The target is ribonuclease H from Planctomycetota: MPKPDFKLFTDGGASPNPGPGGWAFILASADGQMSEHFGGEPDSTNNRMEMTAVIRGFEAALAASEGGKPALELIADSKYVLQGLQDWMPGWKKRGWMKAGKPAKPVLNVDLWKQLDVLSQQLDLTFTWVRGHTGHLGNERCDELVKDGIRSVGGTVASER

The starting antibody Fv, with heavy (HC) and light (LC) chains each numbered sequentially, is: VH: QVQLVESGPEMRKPGESLKISCKTSGYTSTNFWIAWVRQLPGKGLQWMGIIYPAQGWTRYHPSVQGHVTMSTDSSLTTAYLQWSSLKASDTGIYYCARIEVDEEDEQKIDSWGQGTLVTVSS VL: DIQLTQSPDSLAVSLGERATINCKSSQSLLYGGYIYQSLAWYQHKSGQPPKLLFFWATFRASGVSDRFSGSGSGTDFTLTIDNLQAEDVALYYCQHKRGTSFNFGQGTKLEIK

This is the structural model for those sequences.
């Protein structure tokens, strides 16, 4: 299996959900460089923060790349984001961002999905799902940064970790 | 089945304190919000604020910020709306509403309390 | 916050006729940054809790008569009641949810002419 140019660890959440949100990513390049980033939004959702972390991480990877279509492994604990990128978006785009069904319901977070669509086309993506809070070091570090993001916008989260 | 049962009608004089309640039942999850919505005489419905019982997190509408307090009991099944000093202009009907959020973060009011009439007069 | 403005503030309509209530939002409620898309219509009768009529502007709630219809998108939304019945006398509200904000329009009083 070819080694990726980047590994991207992401996490996001709101506490409560909806409410003050935080996002974080860790970008690791193949040459061993690593960077950590986080931010917050005062009135958001778990899924919007998970998506924001991925968007900002993809942007950072593209900015750090030497051009072409860099190989990136996305490592996240959000099934919503991973299934959206892998499975759901083709159907949504075909239906003008409406879900299948009777009645057809609008896709939530379309603004962020459109950004992910544009960014994902510039990357050679592989996806790794990790179970949150199980000792995965990259995920656990992102979780700490997410809590900092939430606190920065007036949220309250436990500080025991 | 989820039910919201509010405390009974209240009569008070201006300056008095009052605490009304909204008891939830039929759920074991603590992942929900309680909103308070009032209707003053001759006025429309106005949301007053929201509380997330599991964390005690609150957000108030500016028109009631500092005038009312939202809280929950230790079991997280009862939400409270409290005045330390009532005004005659607080006369109205007070509803609680339960908000559930799904896996796609869509918010839905899934039940309403029956309303609590609060009358504040000399 | 997104503000909702209803028109008219009140209307009187003869039995069997059509009532039309409009709601205008201060910002677009279609997809995008405020995509919570939760434009709802409520009927409120004195002594009862509010009753949901429509969500996502056009989706009828369970148990709501076919005489009611919801339409519109973006900033302009309409509730229509065909073949008006005496039981339809009530206050009607549009409502929007965004994050932790739950805003009602000012309400429209519907009466029988």
């Amino acid at each position: 299996m070819p080694k990726p140019d980047f590994k991207l660890f992401t996490d996001g959440g709101a506490s409560p959900n909806p409410g003050p949100g935080g996002w974080a990513f860790i970008l690791a390049s193949a040459d061993g460089q690593m960077s950590e980033h986080f931010g917050g939004e005062p009135d958001s959702t778990n899924n919007r923060m998970e998506m924001t972390a991925v968007i900002r991480g993809f942007e950072a990877a593209l900015a750090a790349s030497e051009g072409g279509k860099p190989a990136l492994e996305l490592i996240a604990d959000s099934k919503y984001v991973l299934q959206g990128l892998q499975d759901w978006m083709p159907g949504w785009k075909k239906r003008g961002w409406m879900k299948a069904g009777k009645p057809a319901k609008p896709v939530l977070n379309v603004d962020l999905w459109k950004q992910l669509d544009v960014l994902s086309q510039q990357l050679d993506l592989t996806f790794t799902w990790v179970r949150g809070h199980t000792g995965h070091l990259g995920n656990e570090r992102c979780d700490e940064l997410v809590k900092d993001g939430i606190r920065s916008v007036g949220g309250t989260v436990a500080s025991e970790r | 089945q989820v039910q919201l049962v509010e405390s009974g009608p209240e009569m008070r004089k201006p300056g008095e304190s009052l605490k009304i309640s909204c008891k939830t039942s039929g759920y074991t999850s603590t992942n929900f919000w309680i909103a308070w919505v009032r209707q003053l005489p001759g006025k429309g419905l106005q949301w007053m604020g929201i509380i997330y019982p599991a964390q005690g997190w609150t957000r108030y509408h500016p028109s009631v910020q500092g005038h009312v307090t939202m809280s929950t009991d230790s079991s997280l099944t009862t939400a409270y709306l409290q005045w330390s000093s009532l005004k005659a202009s607080d006369t109205g009907i007070y509803y609680c509403a339960r908000i559930e959020v799904d896996e796609e973060d869509e918010q839905k009011i899934d039940s309403w309390g029956q309303g609590t009439l609060v009358t504040v007069s000399s | 916050d997104i503000q909702l403005t209803q028109s008219p503030d009140s209307l009187a309509v003869s039995l069997g006729e059509r009532a039309t209530i409009n709601c205008k939002s201060s910002q677009s409620l279609l997809y995008g940054g405020y995509i919570y898309q939760s434009l709802a219509w409520y009927q409120h009768k004195s002594g009862q809790p509010p009753k949901l009529l429509f969500f996502w502007a056009t989706f009828r709630a369970s148990g709501v008569s076919d005489r009611f219809s919801g339409s519109g998108s973006g900033t302009d939304f309409t509730l229509t009641i065909d073949n008006l019945q005496a039981e339809d006398v009530a206050l009607y509200y549009c409502q929007h949810k965004r994050g932790t904000s739950f805003n009602f329009g000012q309400g429209t009083k519907l009466e029988i002419k």

All structures and binding effects described here, however plausible, are computed predictions and not measurements.

HC D105F/LC T100H is predicted to weaken binding sharply. In the template, HC Asp105 in CDR-H3 hydrogen-bonds to target Asn17, Thr45 and Asn47, while LC Thr100 in CDR-L3 hydrogen-bonds to target Asp43. Phenylalanine cannot replace the carboxylate's bonds, and histidine may fit poorly in threonine's place. The mutant has no reliable pose, so these explanations are inferences.

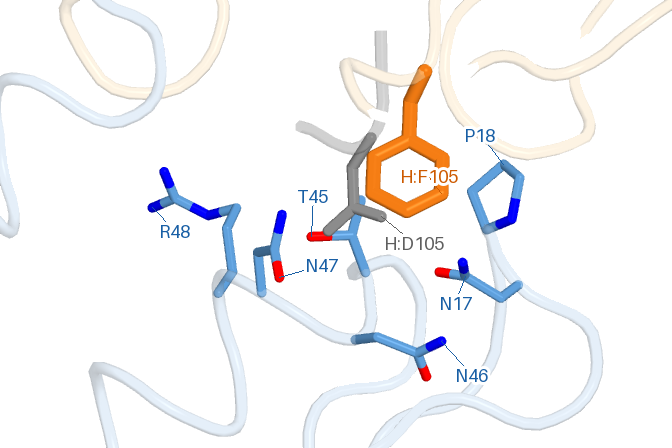
HC D105F near target Asn17, Thr45 and Asn47, with the old side chain gray, the new one orange and target residues blue. In every panel, a dashed line is a polar contact in that particular model; some don't hold up in repeat predictions, and the text doesn't count them.

HC Y52W/LC G99S underperforms in silico. HC Tyr52 in CDR-H2 originally rests against target Pro16, and LC Gly99 grazes target Pro18 and Asp43. Both replacements add bulk, but their placement is too uncertain to show which is responsible.

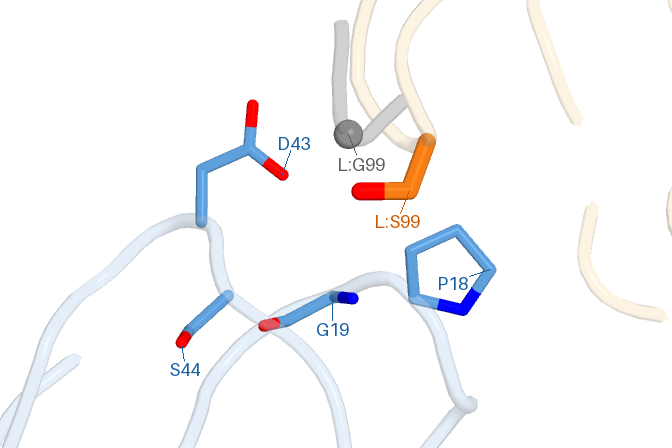
LC G99S, overlaid on the template pose, near target Pro18, Asp43 and Ser44.

With HC Y52G/LC G33N, predicted binding is weaker. Glycine removes the ring that meets target Pro16, a plausible cost. LC Gly33 in CDR-L1 only brushes target Arg48 and Asp111, and without a dependable pose the asparagine's effect is unknown.

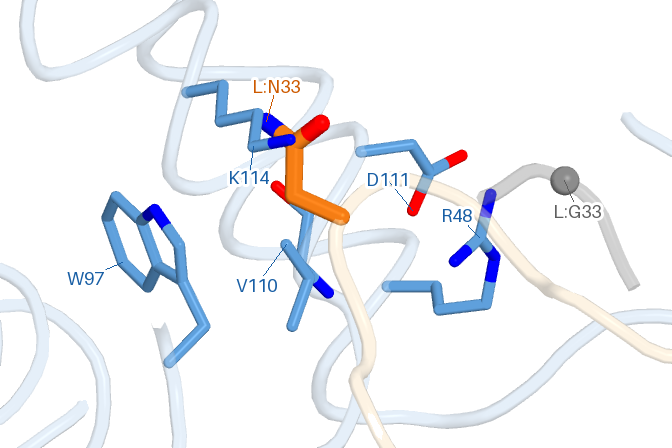
LC G33N, overlaid on the template pose, near target Arg48 and Asp111.

HC R59L/LC S101E is predicted to destabilize the complex. Leucine cannot keep the salt bridge from HC Arg59 to target Asp43, and glutamate puts a negative charge where LC Ser101 skirts that same aspartate. An unfavorable charge balance is a reasonable guess, though the pose is unresolved.

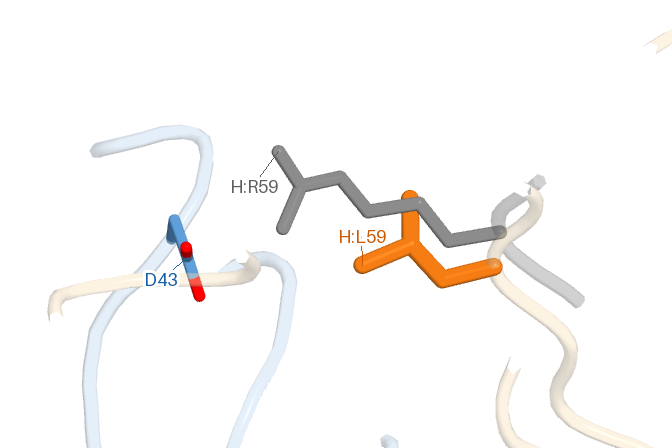
HC R59L, overlaid on the template pose, beside target Asp43.

HC D105E/LC S101R outperforms in silico and becomes the template. HC Glu105 keeps the aspartate's hydrogen bonds and, being one methylene longer, also reaches target Asn46 and bonds to its backbone. LC Arg101 turns a marginal contact with target Asp43 into a salt bridge, and LC Thr100 settles against that residue. Either mutation could account for the gain.

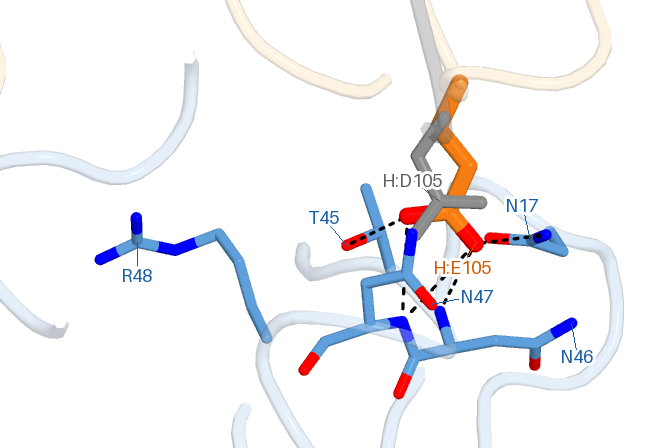
HC D105E among target Asn17, Thr45, Asn46 and Asn47.

HC Y52W/LC Y31L is predicted to diminish binding. HC Trp52 touches target Asn17 as well as Pro16, but LC Thr100 loses its packing against target Asp43. Neither residue at LC position 31 engages the target consistently. The larger ring may disturb the fit despite its extra contact.

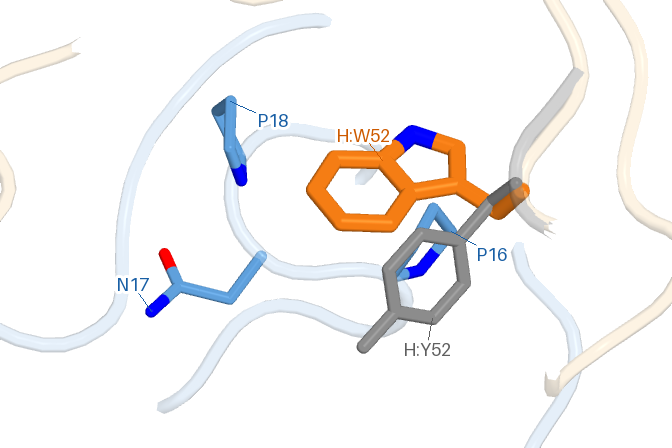
HC Y52W beside target Pro16, Asn17 and Pro18.

Predicted binding is also weaker for HC Y52M/W57F. HC Met52 still meets target Pro16, but HC Phe57 covers only Pro16 where tryptophan also spanned Pro20. The pose shifts: HC Glu104 gains contact with target Leu108, while hydrogen bonds from HC Gln55 to target Ser15 and LC Thr100 to target Asp43 disappear. The original aromatic pair may help hold the binder's orientation.

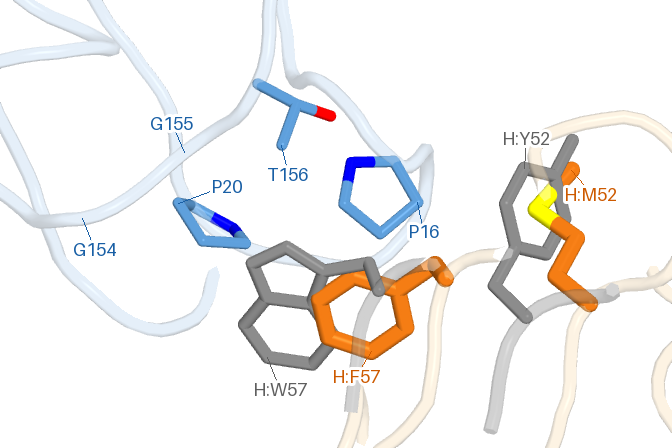
HC Y52M/W57F near target Pro16 and Pro20.

HC W33Y/LC G33N is predicted to strengthen binding and is carried forward. HC Tyr33 in CDR-H1 preserves tryptophan's packing against target Pro16 and Pro18 and adds hydrogen bonds to the backbone of Asn17 and Pro18. HC Arg59 also picks up bonds to target Pro42 and Asp43. LC Asn33 makes no persistent contact here, so tyrosine is the likelier contributor, although it is not tested alone.

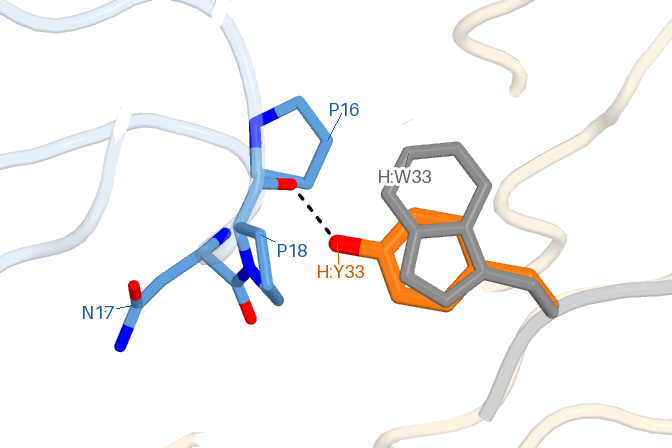
HC W33Y against target Pro16, Asn17 and Pro18.

LC R98Y/G99N is predicted to stabilize the complex and gives the new template. Both CDR-L3 positions previously had only glancing contacts. LC Tyr98 now hydrogen-bonds to target Arg48, while LC Asn99 fits against target Pro18, Asp43 and Ser44 and bonds to the Asp43 backbone. These neutral polar contacts apparently outweigh the loss of HC Arg59's bonds to target Pro42 and Asp43.

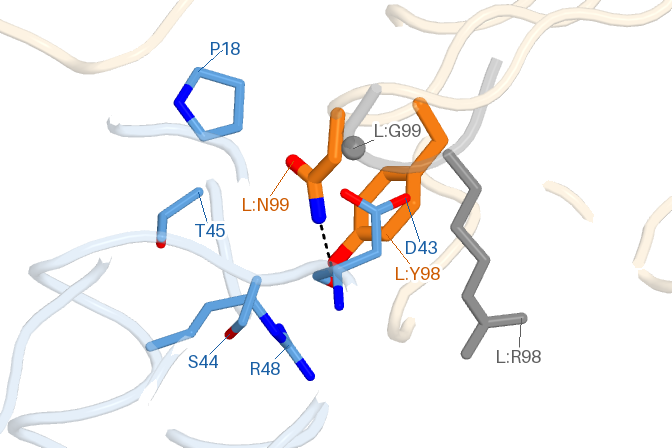
LC R98Y/G99N near target Pro18, Asp43, Ser44 and Arg48.

HC Y33K/Y52S underperforms the template in silico. HC Lys33 keeps a bond to the target Pro18 backbone but loses the Asn17 bond and the proline packing. HC Ser52 still touches target Pro16, while HC Gln55 releases target Ser15. Flexible or small polar side chains probably cover proline rings less well than aromatics do.

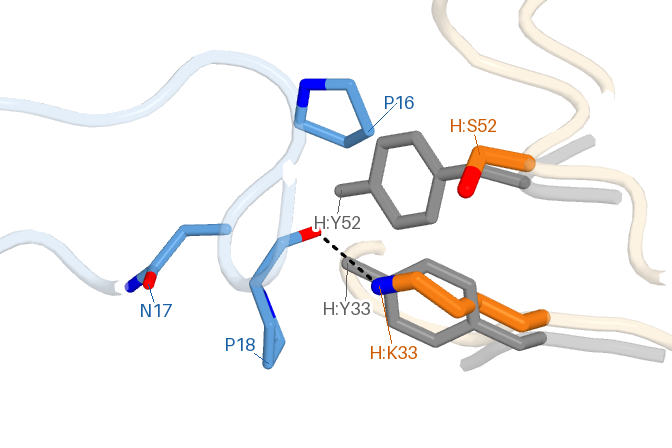
HC Y33K/Y52S beside target Pro16, Asn17 and Pro18.

HC N31D/LC Y31G leaves predicted binding about the same, and the template stands. HC Asn31 and LC Tyr31 only skim target Asn17 and Lys114, respectively, and neither replacement makes a lasting contact. Both positions appear peripheral.

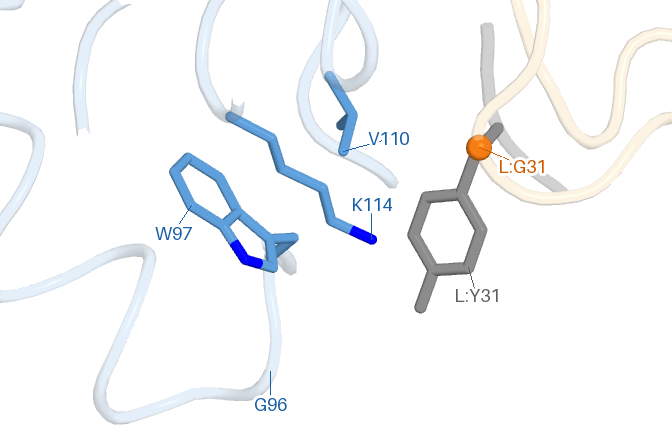
LC Y31G near target Val110 and Lys114.

For LC N33Q/T100R, predicted binding is much weaker. In the template, LC Asn33 lies against target Arg48, and LC Thr100 nestles against target Pro18 and Asp43, bonding to the latter through both backbone and side chain. Arginine might seem suited to an aspartate, but it may be too large here. With no trustworthy pose, glutamine's share remains unclear.

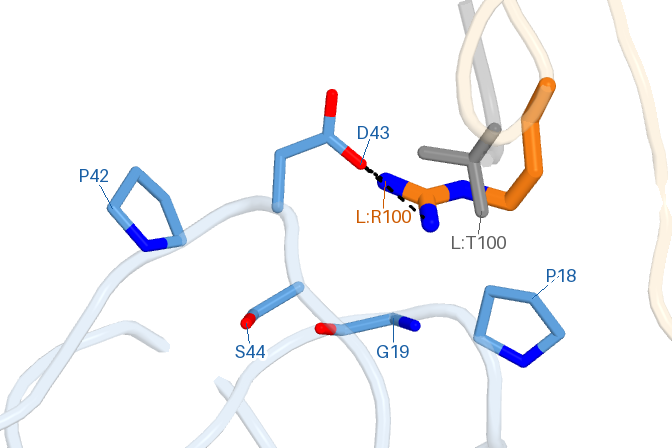
LC T100R near target Pro18, Asp43 and Ser44.

HC E105G/LC N99G is predicted to diminish binding greatly. HC Gly105 forfeits the hydrogen bonds to target Asn17, Thr45, Asn46 and Asn47, and LC Gly99 retains only a faint contact with target Asp43. The binder shifts, and HC Arg59's renewed bonds to target Pro42 and Asp43 do not compensate. Together, the deleted side chains seem to anchor the complex.

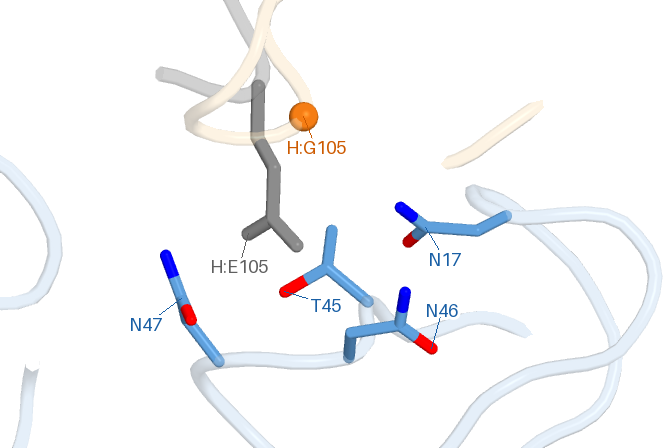
HC E105G near target Asn17, Thr45, Asn46 and Asn47.

LC Q37G/R101S performs on a par with the template in silico and is not kept. LC Gly37 gives up glutamine's contact with target Leu108, and LC Ser101 loses the salt bridge to target Asp43. HC Arg59 forms that bridge instead, suggesting that the two arginines can substitute for each other.

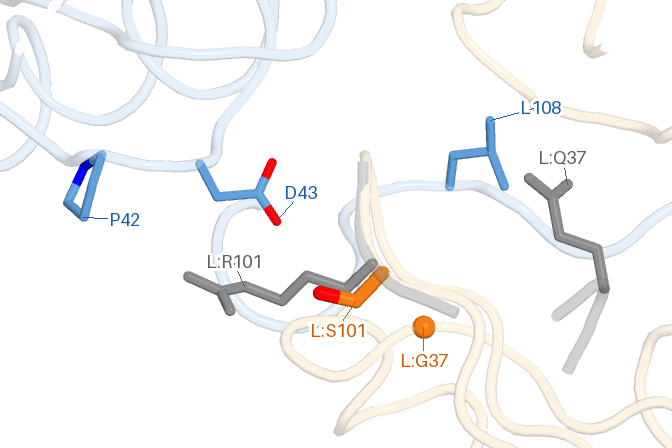
LC Q37G/R101S with target Pro42, Asp43 and Leu108.

Predicted binding is essentially unchanged by HC Y33F/Y52F, so the tyrosines stay. HC Phe33 loses the backbone hydrogen bonds but lies along target Pro16, Asn17 and Pro18, and HC Phe52 still meets Pro16. The rings seem to matter more than the hydroxyls, so hydrogen bonding may not explain the earlier gain with HC Tyr33.

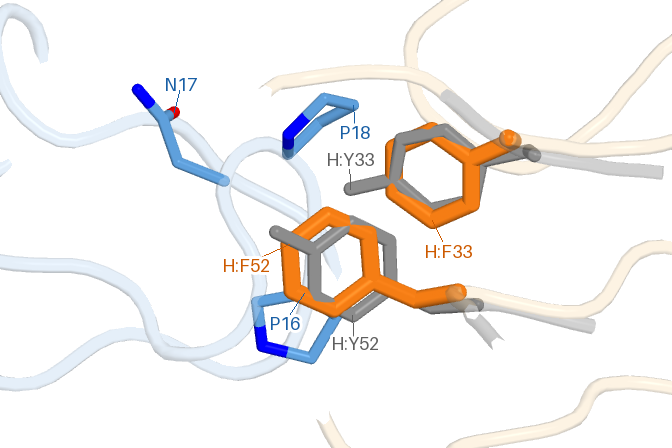
HC Y33F/Y52F against target Pro16, Asn17 and Pro18.

HC Q107M/LC F59L is predicted to boost binding and is adopted. HC Met107 sits against target Pro18, which glutamine only grazed in the template, and a nonpolar side chain should suit that ring. LC Leu59 in CDR-L2 keeps phenylalanine's contact with target Pro103, while LC Trp56 gains contact with target Leu108. The individual contributions are not separated.

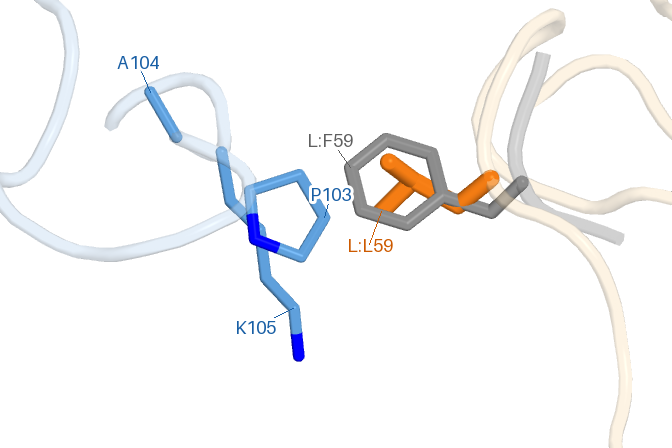
LC F59L near target Pro103, Ala104 and Lys105.

This mutant is the best overall, with a confidently modelled interface and far stronger predicted binding than the start. It carries HC W33Y/D105E/Q107M and LC G33N/F59L/R98Y/G99N/S101R: VH: QVQLVESGPEMRKPGESLKISCKTSGYTSTNFYIAWVRQLPGKGLQWMGIIYPAQGWTRYHPSVQGHVTMSTDSSLTTAYLQWSSLKASDTGIYYCARIEVDEEEEMKIDSWGQGTLVTVSS VL: DIQLTQSPDSLAVSLGERATINCKSSQSLLYGNYIYQSLAWYQHKSGQPPKLLFFWATLRASGVSDRFSGSGSGTDFTLTIDNLQAEDVALYYCQHKYNTRFNFGQGTKLEIK

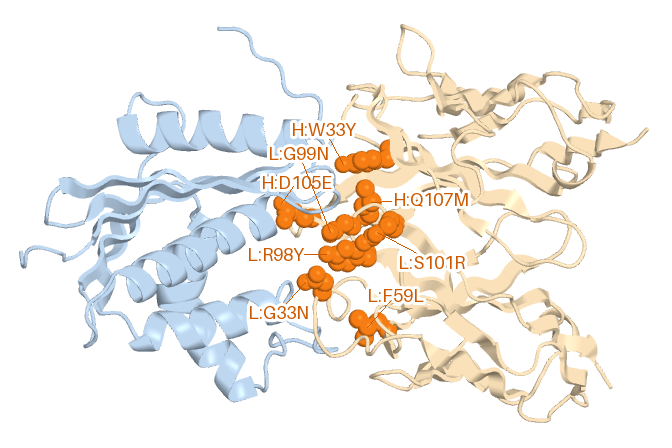
The final complex, with the target pale blue, the binder pale orange and side chains that differ from the start as orange spheres.

The predictions favor a largely nonpolar cover over target Pro16, Pro18 and Pro20: tyrosine or phenylalanine at HC 33 and 52, tryptophan at HC 57 and methionine at HC 107. Beside it, they favor a carboxylate at HC 105, with glutamate reaching target Asn17 and Thr45 through Asn47. Target Asp43 is best served by compact polar residues, LC Asn99 and Thr100, plus an arginine from LC 101 or HC 59.

At the edges of the final model, LC Asn33 bonds to target Arg48, HC Glu104 pairs with target Lys99, and LC Tyr36, Trp56 and Leu59 cover the stretch from target Pro103 to Val110. Position 31 of either chain appears tolerant.

Since every mutation comes paired with another, the cautions are inferences. The predictions argue against losing the HC 105 carboxylate, enlarging LC Thr100, putting tryptophan or a nonaromatic residue at HC 52, stripping aromatic surface from the target's prolines, and trading positive for negative charge near target Asp43.